# Interface mutations in an antibody Fv against archaeal ribosomal protein L10

The target is the 50S ribosomal protein L10 from Archaea.

Target sequence: MLFIIEHLEPKLSEWLSIEYSNAARIVGKNNLMLTNVKKTKESQKIKRIAQVERRRVKELFNQKELIVLDPRARKKLSPADTRGKRAIVIGGILGGEPPLGRTRKLLTALLPRALARNLGKHQFAIDGAVYMAKRVLEGKRLEEVPVQLGLEIKISEVYSTFLPYAFPLVKGKPLVSSELFDYLKRN

Starting Fv, numbered sequentially along each chain: VH: QVQLVQSGAEVKKPGASVKVSCKASGYTFTDSTMHWVRQAPGQGLEWMGYINSDDGTTKYAQNFQDRVTMTRDTSISTAYMELSRLRSDDTAVYYCARTDNTTPSYFAMDYWGQGTTVTVSS VL: DIVMSQSPSSLSASVGDRVTITCKSSQSLLDLPYDEYGLAWYQQKPGKSPKLLIYWASDLESGVPDRFSGSGSGTDFTLTISSLQPEDFATYYCQQGLKGTTFGQGTKLEIK

Predicted starting complex, target first:
Amino acid sequence: MLFIIEHLEPKLSEWLSIEYSNAARIVGKNNLMLTNVKKTKESQKIKRIAQVERRRVKELFNQKELIVLDPRARKKLSPADTRGKRAIVIGGILGGEPPLGRTRKLLTALLPRALARNLGKHQFAIDGAVYMAKRVLEGKRLEEVPVQLGLEIKISEVYSTFLPYAFPLVKGKPLVSSELFDYLKRN
Amino acid sequence: QVQLVQSGAEVKKPGASVKVSCKASGYTFTDSTMHWVRQAPGQGLEWMGYINSDDGTTKYAQNFQDRVTMTRDTSISTAYMELSRLRSDDTAVYYCARTDNTTPSYFAMDYWGQGTTVTVSS
Amino acid sequence: DIVMSQSPSSLSASVGDRVTITCKSSQSLLDLPYDEYGLAWYQQKPGKSPKLLIYWASDLESGVPDRFSGSGSGTDFTLTISSLQPEDFATYYCQQGLKGTTFGQGTKLEIK
Repeated sequence: MLFIIEHLEPKLSEWLSIEYSNAARIVGKNNLMLTNVKKTKESQKIKRIAQVERRRVKELFNQKELIVLDPRARKKLSPADTRGKRAIVIGGILGGEPPLGRTRKLLTALLPRALARNLGKHQFAIDGAVYMAKRVLEGKRLEEVPVQLGLEIKISEVYSTFLPYAFPLVKGKPLVSSELFDYLKRN
Repeated sequence: QVQLVQSGAEVKKPGASVKVSCKASGYTFTDSTMHWVRQAPGQGLEWMGYINSDDGTTKYAQNFQDRVTMTRDTSISTAYMELSRLRSDDTAVYYCARTDNTTPSYFAMDYWGQGTTVTVSS
Repeated sequence: DIVMSQSPSSLSASVGDRVTITCKSSQSLLDLPYDEYGLAWYQQKPGKSPKLLIYWASDLESGVPDRFSGSGSGTDFTLTISSLQPEDFATYYCQQGLKGTTFGQGTKLEIK
């Protein structure tokens, strides 16, 4: 099963690059493809961590072979959905508080023949969404994967930041890359 | 063309409630968040809160938290703001303003209603 | 809450002048995931609704004349009008969108 992140932000911020890197770590470099990467400098950076394509996912794959993750989809992703599918497509879209809901317009609506599925009620970051999808490919139902809602990260003795995403729990700890933690500490 | 059309002027007595409507057209209503901003005579802009038109999630400014209710009806693309226990210092023009959730600049209010004058006097 | 302070509170200028209006926030407006500043500028003429000029501190909204520009970083932001036109006499507001929404108190630009 191939994981595809379609790059949909106008700019590859350091935060977004860290999320893509962690997604590659979760599924393996050879199992992750970044599509819609138009800028040469971004392509050169992404090639270090994953397969990269200039063209959009709809130009590269038969849509009937695709699952697209969309918070507005009616059904939750289940292990049975993955049968006969070639790839799972995740939008390279930053979230917000409240959730912005950009996936339908920027991704799902362009893939009308793909199987659209959600990851439950909560918003995951890109890397968290990749992890949840990987667990379902391994035969887990979404409700069997423990998650934590929100994460407070202490930056200093007097300053902390709150991440409003759902975080999969891996061995009881929220799935946060060391790179993101280090990035938050120096900013 | 994107358009936000608000309900007409209201005159209220202290202690009453007012409900202002904002009808959207020219875009997909559920792709946006509706903000409410008021302006007292001769004063600046004061943010009151928002409602996400898709899921109905609200956030209110602290000083309105106990008096304001924001709702929407997606079947008619209309947002509502209700302010209760009115005081004379609630006399203002009340605006609806949208943010487009489908763009990276999701916090910027790109279209505004014409405003609704609410006068609170005894 | 993030406090927004504008200066000056009012300003008199002539057509053709270059004007600057400043906006300061009580904390950094850097939106780390987006690597952008969560600041917008609005123009409001008497009896009219506000009009969006600039978002992400420096990005010009579609249809806004290029004599308008925004700059700044961290907590300090500036709106510049390079050559003032008769239609530019208005009140200008900055707005932060990083944590909730807060407007500056406004800067009234009057004809000299």

All structures and binding effects described here come from computation, and none has been measured.

## 1. Light-chain P33R/Y34N/D35N

The first mutant alters three CDR-L1 residues of the starting design, the initial template. Pro33 packs against target Trp15 and Leu94, Tyr34 hydrogen-bonds to target Arg102 and the backbone of Leu94 and Gly95, and Asp35 forms a salt bridge with target Lys11.

Predicted binding strength is far lower than for the template. No reliable pose emerges, so the loss cannot be traced to any one mutation.

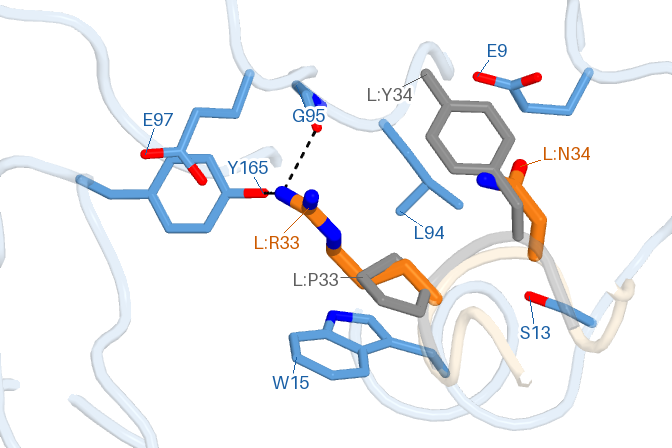
Light-chain P33R and Y34N near target Trp15, Leu94 and Gly95, with old side chains gray, new ones orange and target residues blue. These views use one predicted model apiece and draw its polar contacts as dashes; the text goes by what most predictions agree on, which may be fewer bonds.

## 2. Heavy-chain T102L

Thr102 of CDR-H3 rests against Lys105 in a target helix. T102L leaves the binder's modelled hold about as it was, and the template is kept.

Leucine touches target Leu106 as well as Lys105. This hydrophobic contact is chemically reasonable but apparently insufficient alone.

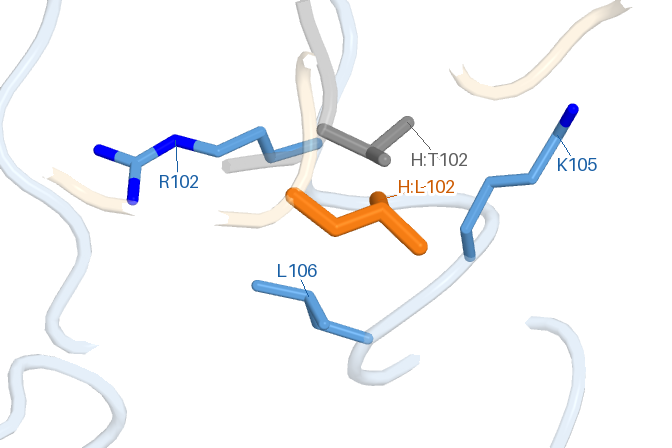
Heavy-chain T102L beside target Arg102, Lys105 and Leu106.

## 3. Heavy-chain T102W

The same threonine, packed against target Lys105, now becomes tryptophan. Modelling suggests that the binder loses much of its affinity.

The complex cannot be placed with confidence. Since leucine is tolerated, the rigid indole may simply be too large for this site.

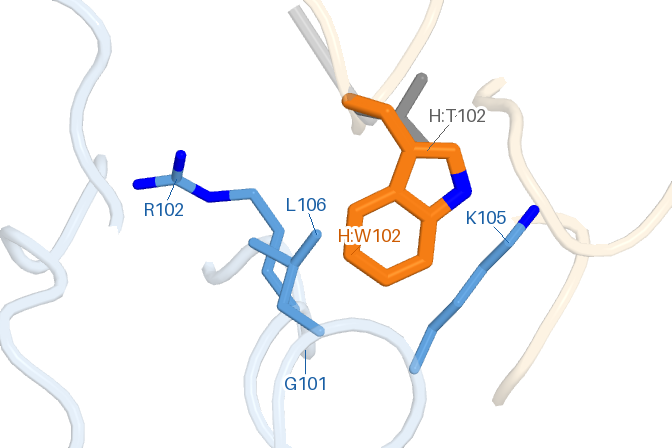
Heavy-chain T102W near target Arg102, Lys105 and Leu106, with the old binder superposed on the new pose.

## 4. Heavy-chain D54E/N101E/T103E

Glutamate replaces Asp54 of CDR-H2, which pairs with target Arg72, and two CDR-H3 residues: Asn101, which lies against target Leu100, and Thr103, which grazes target Arg102.

Computed binding is far weaker than for the template, and the pose is uncertain. Long acidic side chains may suit the surroundings of target Leu100 poorly, although no mutation is isolated.

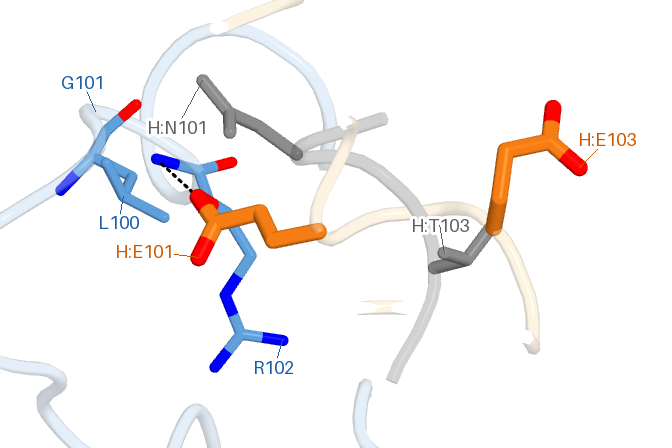
Heavy-chain N101E and T103E near target Leu100 and Arg102, with the old binder overlaid on the new pose.

## 5. Heavy-chain D54K/Y106G with light-chain Y34D

In the template, heavy-chain Asp54 pairs with target Arg72, heavy-chain Tyr106 contacts target Leu100, and light-chain Tyr34 lies on target Leu94. The mutations leave the predicted hold far looser.

No dependable structure results. Reversing a charge beside arginine and removing two aromatic rings could each contribute.

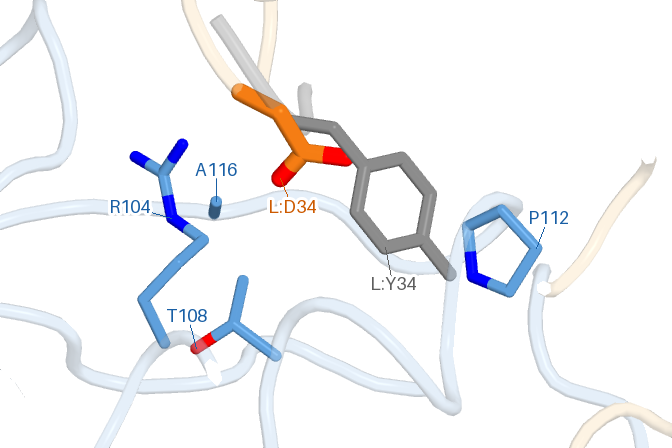
Light-chain Y34D with target Arg104, Thr108, Pro112 and Ala116, the old binder being superposed on the new pose.

## 6. Heavy-chain D54W/P104M/Y106S

This mutant replaces Asp54, Pro104 and Tyr106, whose target partners are Arg72, Pro10 and Leu100, respectively. Modelling suggests that the binder loses affinity.

The new contacts are unresolved. Tryptophan cannot form a salt bridge and serine offers little packing surface, either of which might account for the decline.

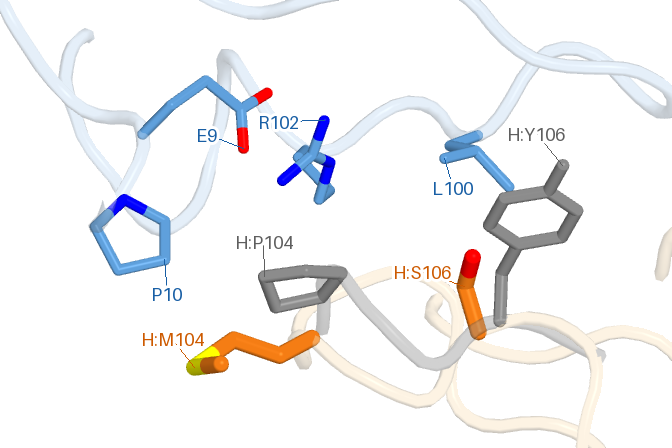
Heavy-chain P104M and Y106S near target Pro10, Leu100 and Arg102.

## 7. Heavy-chain D54E/N101W with light-chain E36W

Heavy-chain Asp54 and light-chain Glu36 form salt bridges with target Arg72 and Lys11, respectively, while heavy-chain Asn101 meets target Leu100. With all three replaced, expected binding strength is far below the template's.

The model settles on no trustworthy arrangement. Two added indoles and the missing partner for target Lys11 are plausible causes.

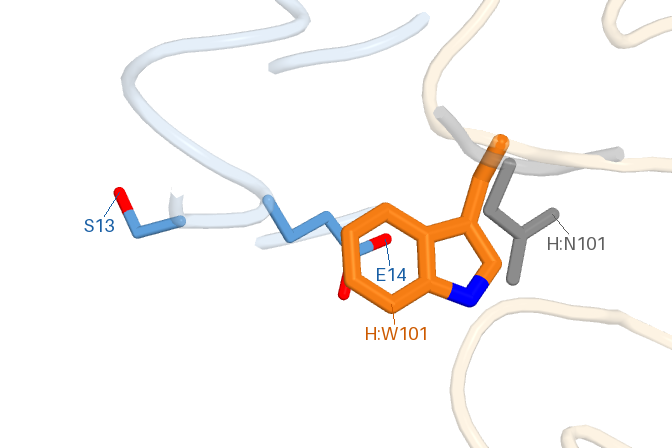
Heavy-chain N101W near target Ser13 and Glu14, with the old binder laid over the new pose.

## 8. Light-chain Y34R

Tyr34 packs against target Leu94 and hydrogen-bonds to target Arg102 and the backbone of Leu94 and Gly95. Y34R leaves the predicted hold tighter, and this mutant becomes the template.

Arginine preserves the packing and the backbone bonds, as suits a flat hydrogen-bond donor facing an exposed loop. However, it also brings a positive charge close to target Arg102, so the contacts alone do not explain the gain.

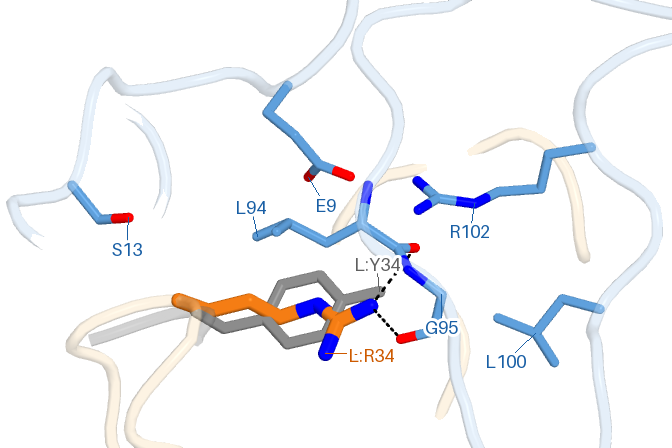
Light-chain Y34R among target Glu9, Leu94, Gly95 and Arg102.

## 9. Heavy-chain T102Y with light-chain P33W/R34S

The mutations affect heavy-chain Thr102, next to target Lys105, and light-chain Pro33 and Arg34, which together cover target Trp15 and Leu94. Modelling indicates a large loss of affinity.

No pose is convincing. Tyrosine may crowd heavy-chain position 102, as proposed for tryptophan, and serine is probably too short to stand in for arginine.

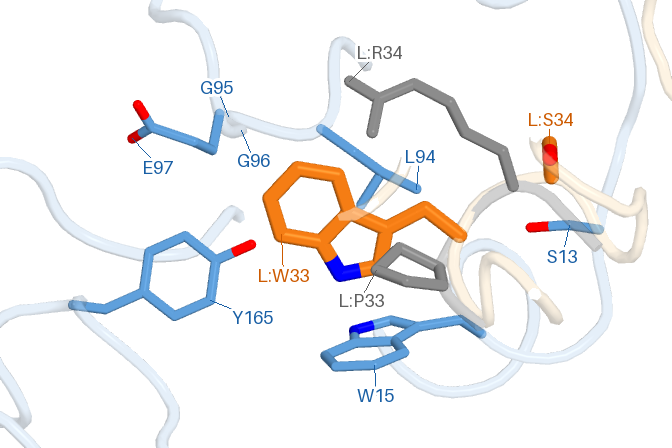
Light-chain P33W and R34S near target Trp15, Leu94 and Gly95.

## 10. Heavy-chain N101Y

In the current template, Asn101 only brushes target Leu100 and Arg102. Predicted binding strength for the N101Y mutant is lower than for the template.

Tyrosine packs against both residues, and heavy-chain Asp55 gains a salt bridge to target Arg72, but heavy-chain Pro104 leaves target Pro10. The ring may win its contacts by displacing the rest of CDR-H3.

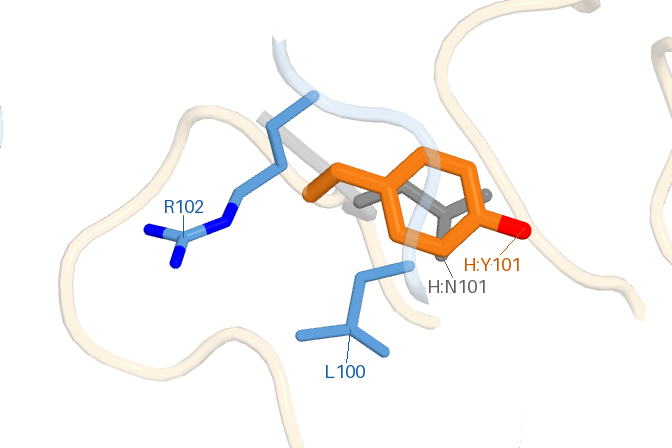
Heavy-chain N101Y beside target Leu100 and Arg102.

## 11. Heavy-chain Y50D/N101G/T102V

Tyr50 of CDR-H2 lies against target Pro98, Asn101 skims target Leu100 and Arg102, and Thr102 contacts target Lys105. Replacing them leaves the computed hold far looser.

Without a credible pose, the cause is conjectural. Aspartate removes an aromatic surface, and glycine may make CDR-H3 too flexible.

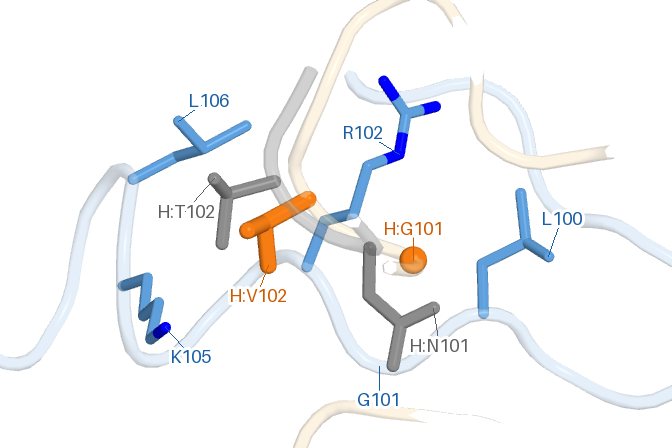
Heavy-chain N101G and T102V near target Leu100, Arg102, Lys105 and Leu106.

## 12. Heavy-chain N101F/P104V with light-chain P33G

Heavy-chain Asn101 lightly touches target Leu100, heavy-chain Pro104 meets target Pro10, and light-chain Pro33 sits against target Trp15 and Leu94. Modelling suggests that the mutant loses affinity.

Phenylalanine packs against target Leu100 and valine retains Pro10. Glycine keeps a backbone bond to target Ser13 but gives up proline's packing, and heavy-chain Tyr106 separates from target Leu100. New polar contacts, including a salt bridge from light-chain Arg34 to target Glu9, apparently fail to compensate.

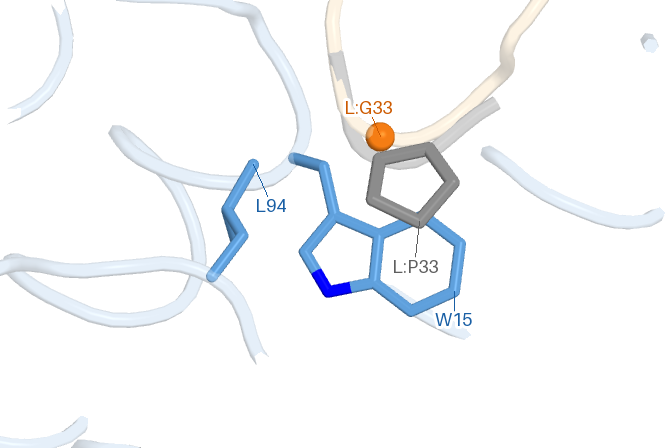
Light-chain P33G beside target Trp15 and Leu94.

## 13. Light-chain R34K

Lysine replaces the arginine that packs against target Leu94 and bonds to the backbone there and at Gly95. Computed binding strength falls below the template's.

Lysine makes only glancing contacts. Positive charge therefore seems insufficient, and the site may prefer the broad, planar group that arginine and tyrosine both provide.

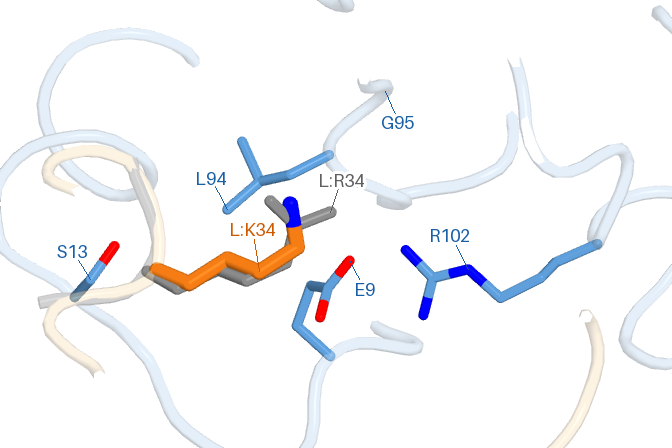
Light-chain R34K near target Ser13, Leu94, Gly95 and Arg102.

## 14. Heavy-chain N101D with light-chain P33K/R34Y

Heavy-chain Asn101, at the edge of target Leu100, changes along with light-chain Pro33 and Arg34, the pair covering target Trp15 and Leu94. The predicted hold stays about as it was, and the template is retained.

Aspartate packs against target Leu100 and tyrosine against Leu94, while lysine contacts target Trp15 and bonds to the Gly95 backbone. Because tyrosine was previously less favorable than arginine, the other mutations may offset its return.

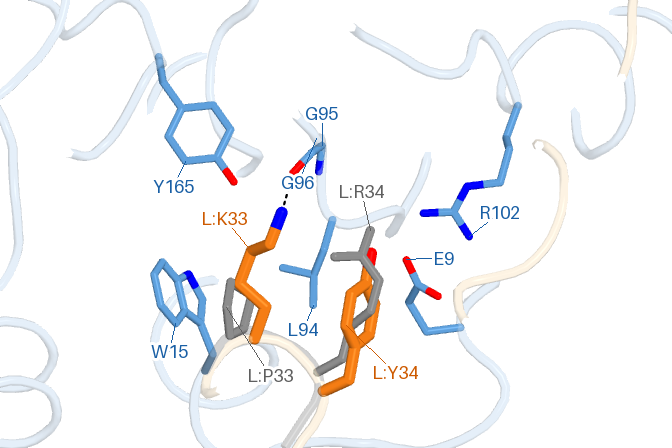
Light-chain P33K and R34Y near target Trp15, Leu94, Gly95 and Arg102.

## 15. Light-chain P33F

Pro33, which contacts target Trp15 and Leu94 and bonds through its backbone to Ser13, becomes phenylalanine. Modelling suggests that the binder retains its affinity, and the mutation is not carried forward.

Phenylalanine keeps target Ser13 and Trp15 but exchanges Leu94 for Tyr165. Light-chain Asp35 meanwhile trades its salt bridge with target Lys11 for hydrogen bonds to target Glu14 and Tyr183. These changes appear to cancel.

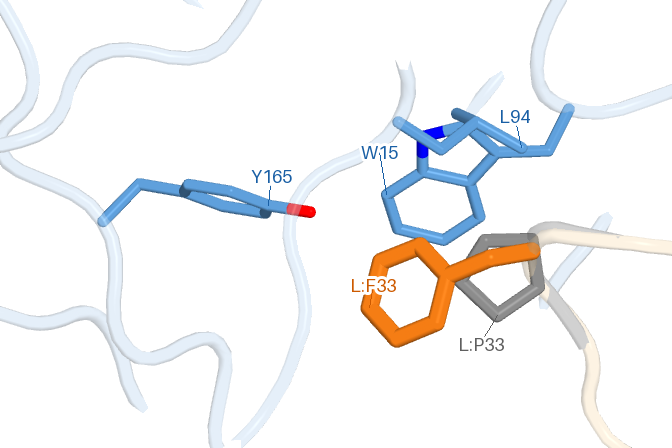
Light-chain P33F among target Trp15, Leu94 and Tyr165.

## 16. Heavy-chain N101D/T102L with light-chain D35G

Heavy-chain Asn101 grazes target Leu100 and Arg102, heavy-chain Thr102 contacts target Lys105, and light-chain Asp35 holds target Lys11 through a salt bridge and a backbone bond. Predicted binding strength for the mutant is far higher, and it becomes the template.

Aspartate packs against target Leu100, leucine spans target Arg102, Lys105 and Leu106, and glycine just reaches target Tyr183. Target Lys105 gains a salt bridge with heavy-chain Asp54 and a backbone bond from heavy-chain Thr30, while light-chain Arg34 loses its bonds to the target backbone. T102L alone was neutral on the earlier template, and the other two mutations are never isolated, so none can take the credit. Together they may let the Fv settle differently against the helix.

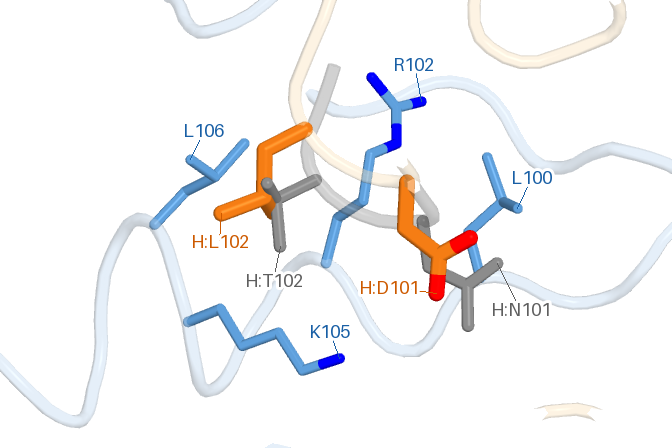
Heavy-chain N101D and T102L beside target Leu100, Arg102, Lys105 and Leu106.

## What the predictions favor

The best design combines heavy-chain N101D/T102L with light-chain Y34R/D35G. It is predicted to bind far more strongly than the starting Fv, and its interface is modelled with moderate confidence.

Final sequence: VH: QVQLVQSGAEVKKPGASVKVSCKASGYTFTDSTMHWVRQAPGQGLEWMGYINSDDGTTKYAQNFQDRVTMTRDTSISTAYMELSRLRSDDTAVYYCARTDDLTPSYFAMDYWGQGTTVTVSS VL: DIVMSQSPSSLSASVGDRVTITCKSSQSLLDLPRGEYGLAWYQQKPGKSPKLLIYWASDLESGVPDRFSGSGSGTDFTLTISSLQPEDFATYYCQQGLKGTTFGQGTKLEIK

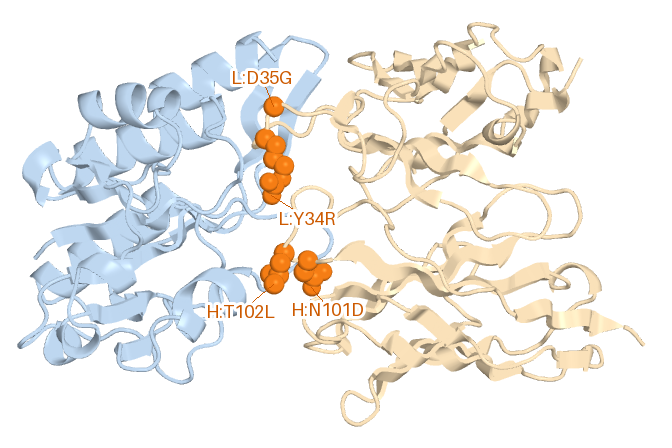
The final complex, with the target pale blue, the binder pale orange and side chains that differ from the start as orange spheres.

On the heavy chain, the predictions favor aspartates at 31, 54 and 55 facing the basic target residues Arg72 and Lys105. In CDR-H3, they favor a compact polar residue at 101 and Tyr106 against target Leu100, Pro104 against target Pro10, and a moderately sized side chain such as leucine at 102 along the helix.

On the light chain, they favor Leu32 against target Trp15, Tyr183 and Leu184, a side chain at 33 that covers target Trp15, arginine at 34 against target Leu94, and Glu36 paired with target Lys11. Position 35 can be glycine, at least in the final combination.

The predictions disfavor aromatic residues at heavy-chain 101 and 102 and lysine at light-chain 34. Mutants that shorten heavy-chain Tyr50 or Tyr106, replace heavy-chain Asp54, or put small residues at light-chain 34 or glycine at 33 also fare poorly, although that evidence comes only from combined mutations.